Designing a nanobody against a LuxR family regulator

The target was a LuxR family transcriptional regulator from Paenibacillus larvae, possibly just one domain of it.

Target sequence: MYTTALFEKLSERETKLLCLLACGYNDKEIAHQLFISRRRVGEIISNLKQKLDVSTRVGLGIIAYHLHLIELQDMKRKSQMASENES

Starting nanobody: QVQLQESGGGLVQPGGSLRLSCAASGDISIGLAAGWYRQAPGHQRELVAVKRALHSPEYTESVKGRFTISRDNARKMVYLQMNSLKPEDTAVYYCNAESLRVLGGTAEFYDYWGQGTQVTVSS

Folding the sequences together gives this model.
């Protein structure tokens, strides 16, 4: 289950990445914000899933909200995405 | 408008106690990192205590065993219980929180600061 002792092994960067992921940002956007490579983002996400014993990004997002790491007004909004070029 | 507001400062005798409170506005998360800093006249602002997500609180050496940081994430309150106060604890105490902030579609991690509350320990 979600014990605090298990969670204490997250680094500051892992925790910040979890915040951004929970708010709906993709790997490219996360990499930009944290000044790391997209490959490194993928590695950290895999580590988060393993450390937090969840198989999905949705599970990671639920945990981040449960821990009060984010606010709902920080979610990436659909109107913001609708203005982006998909190419 | 004030995004972090400290209260609970004042004048106290050596050996006394004070409890500082910090209220965060609804837009600020205190769950990632929240803490207390202090600045005495003629000195640089220094860390007193910080609570980070999923980590035990950290304290500067001079306050260990005397000060306790706590927080109520749901009510967005950060507290500092200060016991066994000494004259060298005299300073302005500032609440700090690092929180995700979205401006114009850009997400950033920002350090919010309160205006400070004066603590004076004097006989």

Numbering runs sequentially along each chain, and every replacement is in the nanobody. Nothing was measured in a laboratory: all structures and outcomes are computed predictions.

The starting design used all three binding loops. In CDR1, S29 hydrogen-bonded to the backbone of target H68 and L69, while L32 rested on target T15. In CDR2, L54 lay against target F7, L10 and L67. In CDR3, L100 and F109 covered the target helix carrying K16, C19, L20 and C23. Salt bridges joined E98 to target K16 and framework K76 to target E71. This design was the first lead.

1. The first candidate was I28->N + S56->D + E98->I + F109->W. I28 and S56 had grazed target E71 and E8, E98 had paired with target K16 near the like-charged E12, and F109 had covered target K16, C19 and L20. It ranked far worse, with no reliable binding pose. Losing the salt bridge or enlarging the ring may have hurt, but the causes could not be separated.

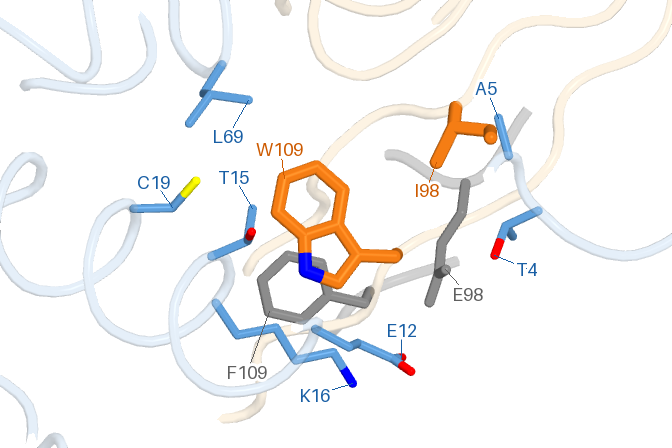
F109->W and E98->I near target E12, K16 and C19, with old side chains gray, new ones orange and target residues blue. In every panel, a dashed line is a polar contact in that particular model; some don't hold up in repeat predictions, and the text doesn't count them.

2. Next came G31->Y + L54->Q + H55->F + G105->S. The glycines had brushed target L67 to L69 and Q80, respectively; L54 had touched target F7, L10 and L67, and H55 had bonded to the target L10 backbone. Predicted affinity fell sharply, and the model could not place the nanobody with confidence. A polar glutamine on a greasy patch was one possible cause.

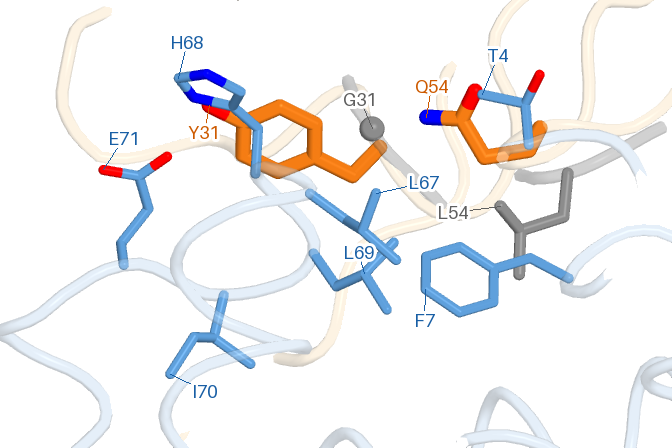
L54->Q and G31->Y laid onto the earlier pose, near target F7, L67 and H68.

3. L32->V + H55->F + E98->W + A107->F altered the contacts with target T15, L10 and K16, and those of A107 with target Y25 and Q33. The candidate ranked far worse and gave no dependable pose. Removing a hydrogen-bonding side chain and a salt bridge together plausibly contributed.

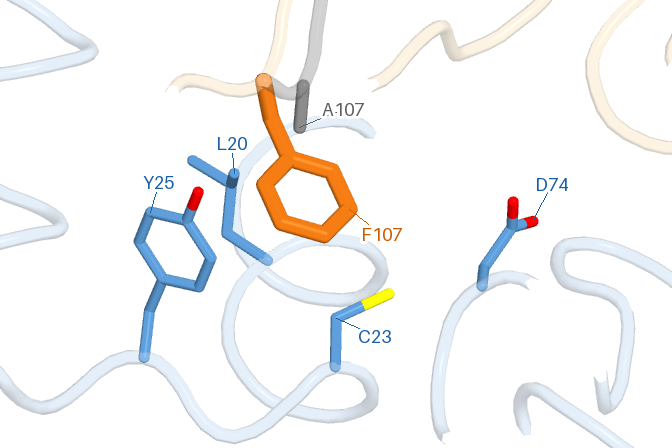
A107->F beside target L20, C23 and Y25.

4. L54->Y replaced the CDR2 leucine lying on target F7, L10 and L67. The modelled interaction got weaker. Tyrosine kept F7 and L67 but lost L10, and binder L100 slipped off target L20. Its hydroxyl may have been poorly suited to these nonpolar surroundings.

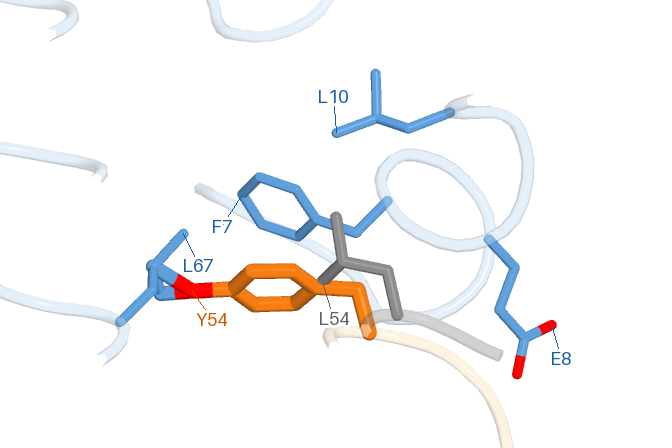
L54->Y among target F7, L10 and L67.

5. I28->F changed a CDR1 residue that had only skimmed target E71. It was predicted to destabilize the complex severely, leaving no trustworthy pose. The contacts did not explain this; perhaps isoleucine supported the loop's shape.

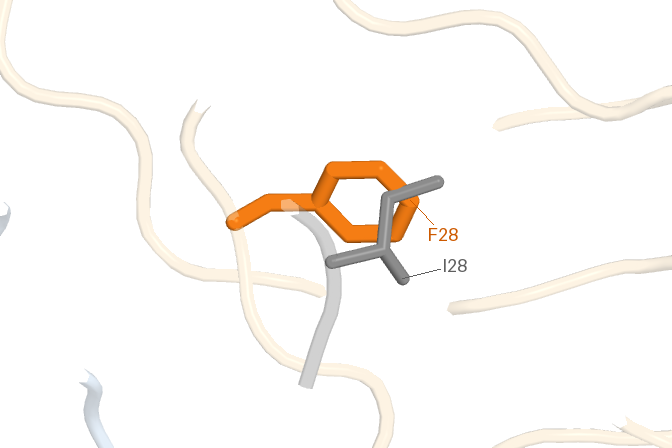
I28->F, with no target residue close enough to draw.

6. S29->N replaced the serine that bonded to the backbone of target H68 and L69 and leaned on E71. The ranking hardly moved, and the lead stayed. Asparagine kept the H68 bond and exchanged the L69 bond for one to E71, apparently an even trade.

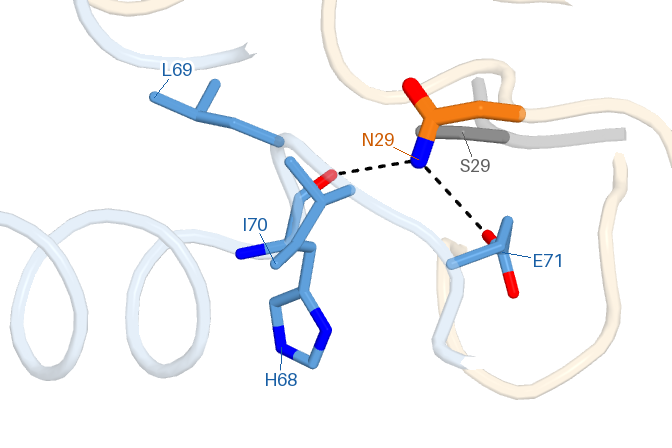
S29->N beside target H68, L69 and E71.

7. F109->I altered the CDR3 ring covering target K16, C19 and L20. Predicted affinity dropped steeply, and no convincing pose emerged. Isoleucine is also hydrophobic, but a shorter, branched side chain probably could not cover the helix as a flat ring did.

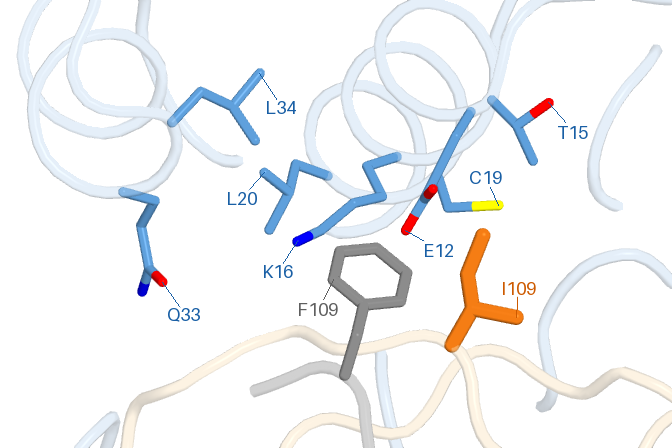
F109->I near target K16, C19 and L20.

8. E108->S changed a CDR3 glutamate at the edge of target Q33. Predicted affinity held about level, so the replacement was not kept. Serine hydrogen-bonded to Q33 and binder R101 paired with target D74, while S29 lost its bond to target H68. New contacts alone did not ensure a better ranking.

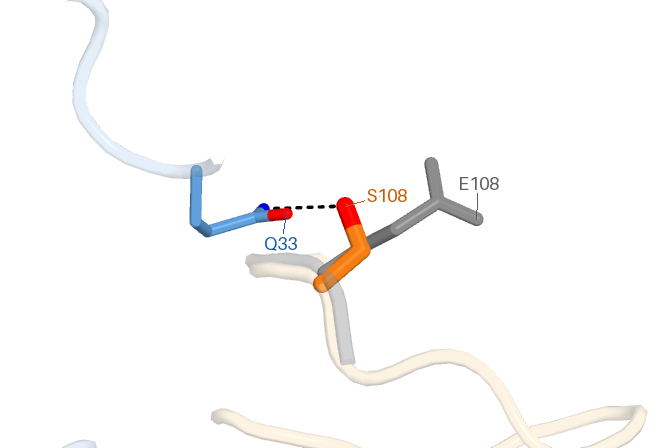
E108->S next to target Q33.

9. V102->N replaced a CDR3 valine resting on target D74. The candidate ranked better and became the current lead. Asparagine kept that contact, bonded to D74 through its own backbone, and added a hydrogen bond to the target M75 backbone. Binder R101 formed a salt bridge with D74, L100 reached target C19, and L54 gained a backbone bond to target E8, though S29 released target H68. An amide probably suited this polar stretch, offering a bond that valine's side chain could not make.

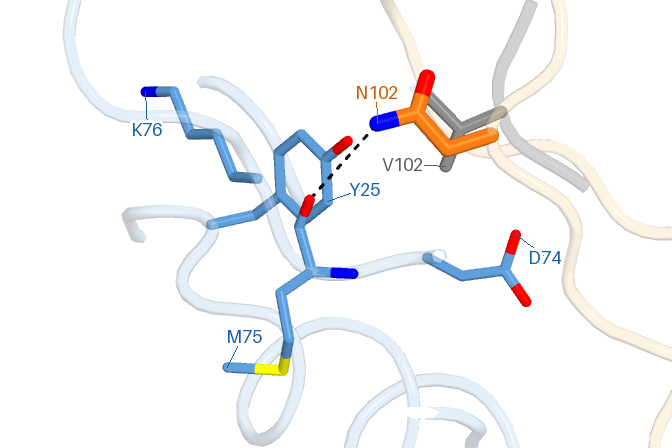
V102->N near target Y25, D74 and M75.

10. On the new lead, L32->W replaced the CDR1 leucine touching target T15. The modelled interaction became much weaker, with no well-defined pose. Tryptophan was probably too bulky to sit against the helix without disturbing its neighbours.

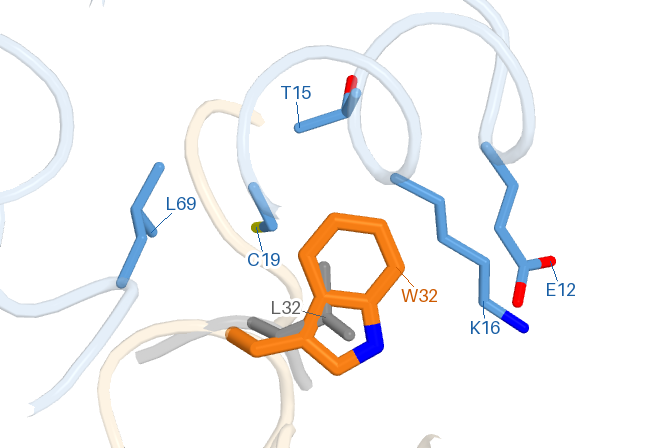
L32->W facing target T15, K16 and C19.

11. L54->K + H55->F + L100->V + A107->V changed the CDR2 pair at target F7, L10 and L67, the leucine on target C19, L20 and C23, and the alanine on target Y25. It ranked far worse, and its placement was uncertain. A charge in the nonpolar patch and a shorter side chain at 100 were both suspects.

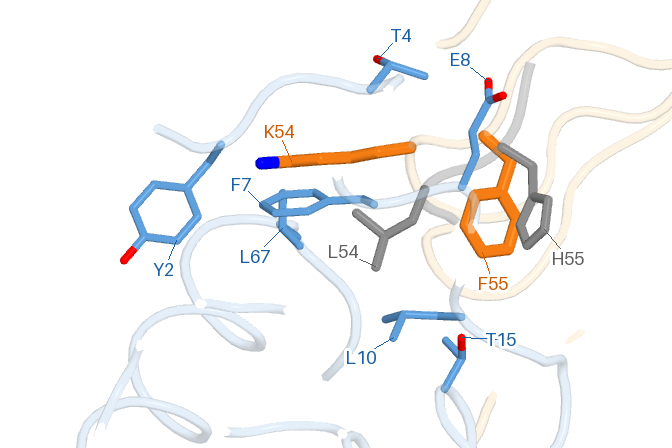
L54->K and H55->F laid onto the earlier pose, near target F7, L10 and L67.

12. In D27->E + R52->I + L54->M + R101->K, the old residues had made a backbone bond to target Q73, brushed target E12, lain on target F7, L10 and L67, and paired with target D74, respectively. Predicted affinity fell. E27 kept its bond, but I52 made no lasting contact, M54 traded target L10 for T4, and K101 lost the salt bridge. Any of these losses could have mattered.

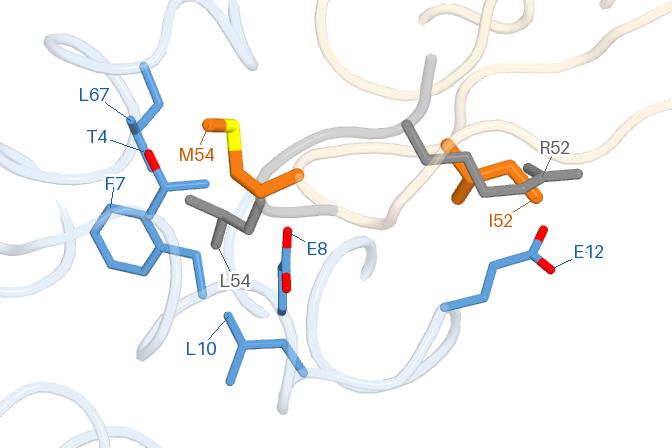
L54->M and R52->I near target F7, L10, E12 and L67.

13. L54->F replaced the leucine on target F7, L10 and L67, whose backbone also bonded to target E8. It was predicted to stabilize the complex and became the current lead. The ring left F7 and E8 and settled among target L6, L10, T15, L18, L67 and L69. Phenylalanine seemed to fill this leucine-lined pocket more fully, without the polar hydroxyl that tyrosine had brought.

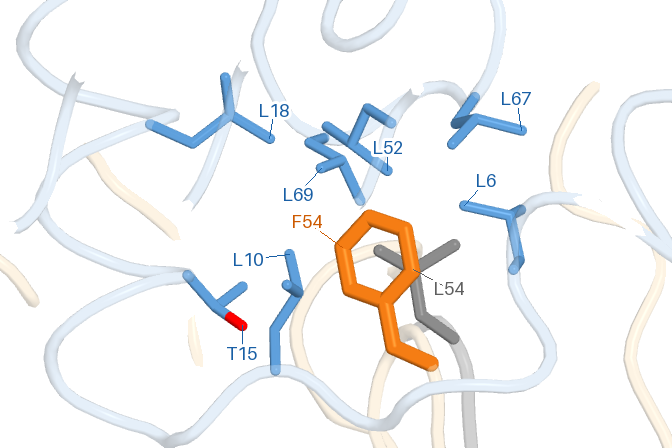
F54 from L54->F among target L6, L10, T15, L18, L67 and L69.

14. F109->L revisited the ring on target K16, C19 and L20. The candidate ranked worse. Leucine touched only K16, binder E98 lost its salt bridge to that lysine, and L100 left target C23, although R52 paired with target E12. As with isoleucine, an aliphatic side chain seemed unable to match the ring's coverage.

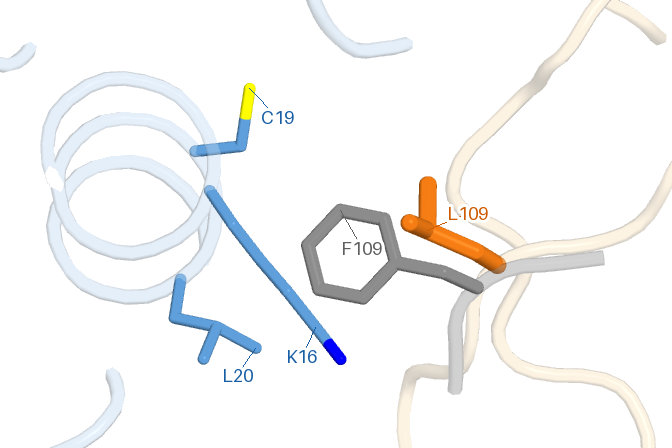
F109->L against target K16, C19 and L20.

15. G26->Y + L32->W + L100->W + A107->V changed a glycine skimming target E71 and Q73, along with the residues on target T15, C19 to C23, and Y25. The modelled interaction weakened greatly. W32 still touched T15 and W100 reached target K16 and I70, but V107 lacked the old backbone bonds to target Y25 and Q33, and F54 lost target T15 and L18. The added bulk may have displaced F54, and L32->W had already fared badly alone.

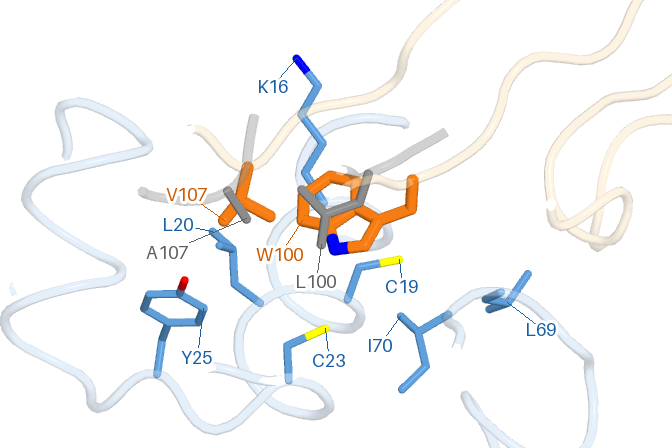
L100->W and A107->V near target C19, L20, Y25 and I70.

16. S29->P replaced the serine that bonded to the target L69 backbone and touched E71. The ranking was essentially unchanged, and the lead stayed. Proline gave up the bond and nestled against target I70 and E71, suggesting that this hydrogen bond was dispensable.

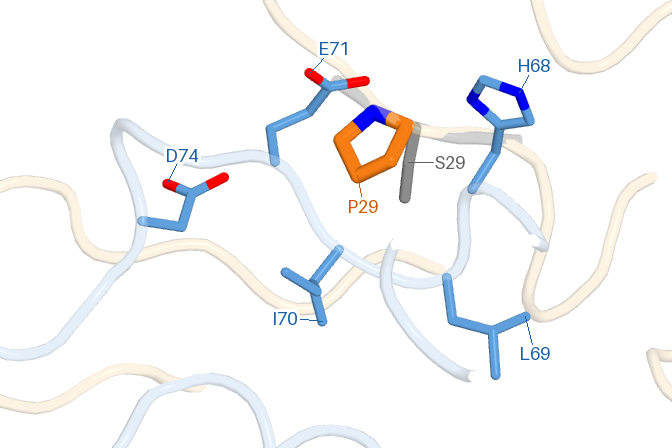
S29->P beside target L69, I70 and E71.

17. D27->E + S56->R + L100->D + G105->S followed. The backbones of D27 and G105 had bonded to target Q73 and Q80, S56 had no regular partner, and L100 had covered target C19, L20 and C23. Predicted affinity fell a long way, and no credible pose was found. Burying aspartate against nonpolar residues was a likely cause, though it was not tested alone.

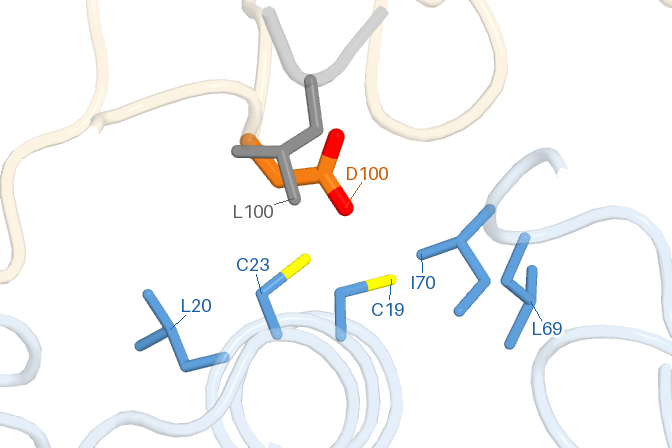
L100->D facing target C19, L20 and C23.

18. G26->Q changed the CDR1 glycine lying just within reach of target E71 and Q73. The modelled interaction stayed much the same, and the replacement was dropped. Glutamine only brushed E71, as might be expected at the rim of an interface.

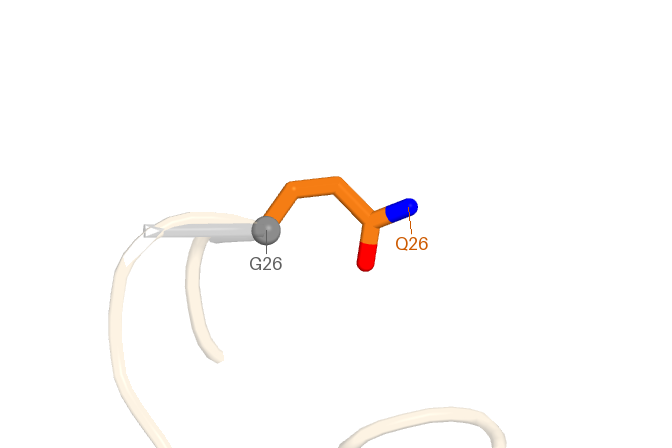
G26->Q, with no target residue near enough to show.

19. The next candidate was S29->P + H55->Q + L103->R + G105->P. S29 had contacted target L69 and E71, H55 had touched target K9 and bonded to the L10 backbone, L103 had no consistent partner, and the G105 backbone had bonded to target Q80. It ranked better and took the lead. P29 lay on target I70 and E71, Q55 and P105 preserved the bonds to L10 and Q80, and R103 stayed free. Binder R52 paired with target E12, F54 reached target L52, and framework A74 met target H68. The prolines may have stiffened their loops, but S29->P alone had been neutral, and no single replacement could be credited.

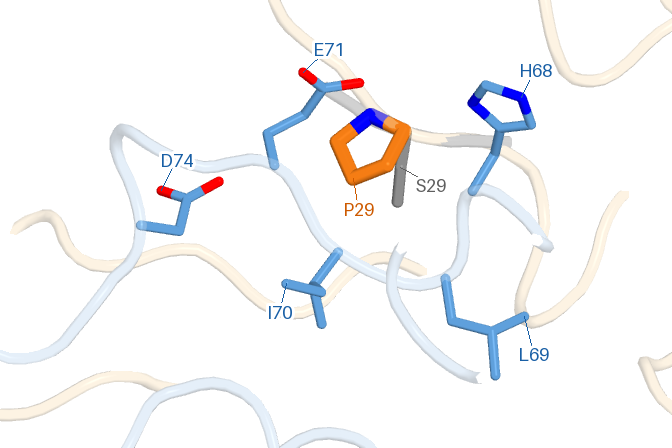
S29->P near target H68, I70 and E71.

That candidate was the best overall, ranking far above the start with a confidently predicted interface. It carried S29->P + L54->F + H55->Q + V102->N + L103->R + G105->P.

Final nanobody: QVQLQESGGGLVQPGGSLRLSCAASGDIPIGLAAGWYRQAPGHQRELVAVKRAFQSPEYTESVKGRFTISRDNARKMVYLQMNSLKPEDTAVYYCNAESLRNRGPTAEFYDYWGQGTQVTVSS

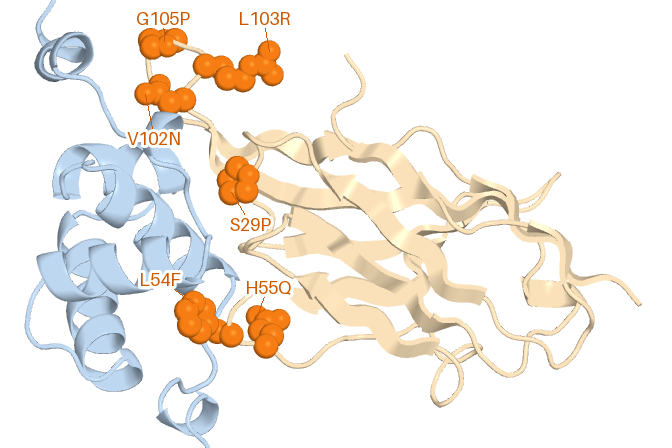
The whole final complex, with the target pale blue, the nanobody pale orange and the side chains that differ from the start as orange spheres.

The predictions favor a binder that fills two hydrophobic sites on this target. The pocket around target L10, L18 and L67 preferred phenylalanine at binder position 54. The helix face at target K16, C19, L20 and C23 was best served by phenylalanine at 109, with leucine retained at 100 and 32. Around these sites, the predictions favor asparagine at 102 for the target's D74 and M75 stretch. The best design also had a hydrogen-bonding side chain at 55 for the target L10 backbone, and salt bridges from binder R52, K76, E98 and R101 to target E12, E71, K16 and D74, though none of these positions was varied alone. Binder positions 26, 29 and 108 tolerated change. The replacements to avoid are tyrosine at 54, isoleucine or leucine at 109, tryptophan at 32 and phenylalanine at 28. Charges at 54 or 100 also look unfavorable, on the weaker evidence of combined replacements.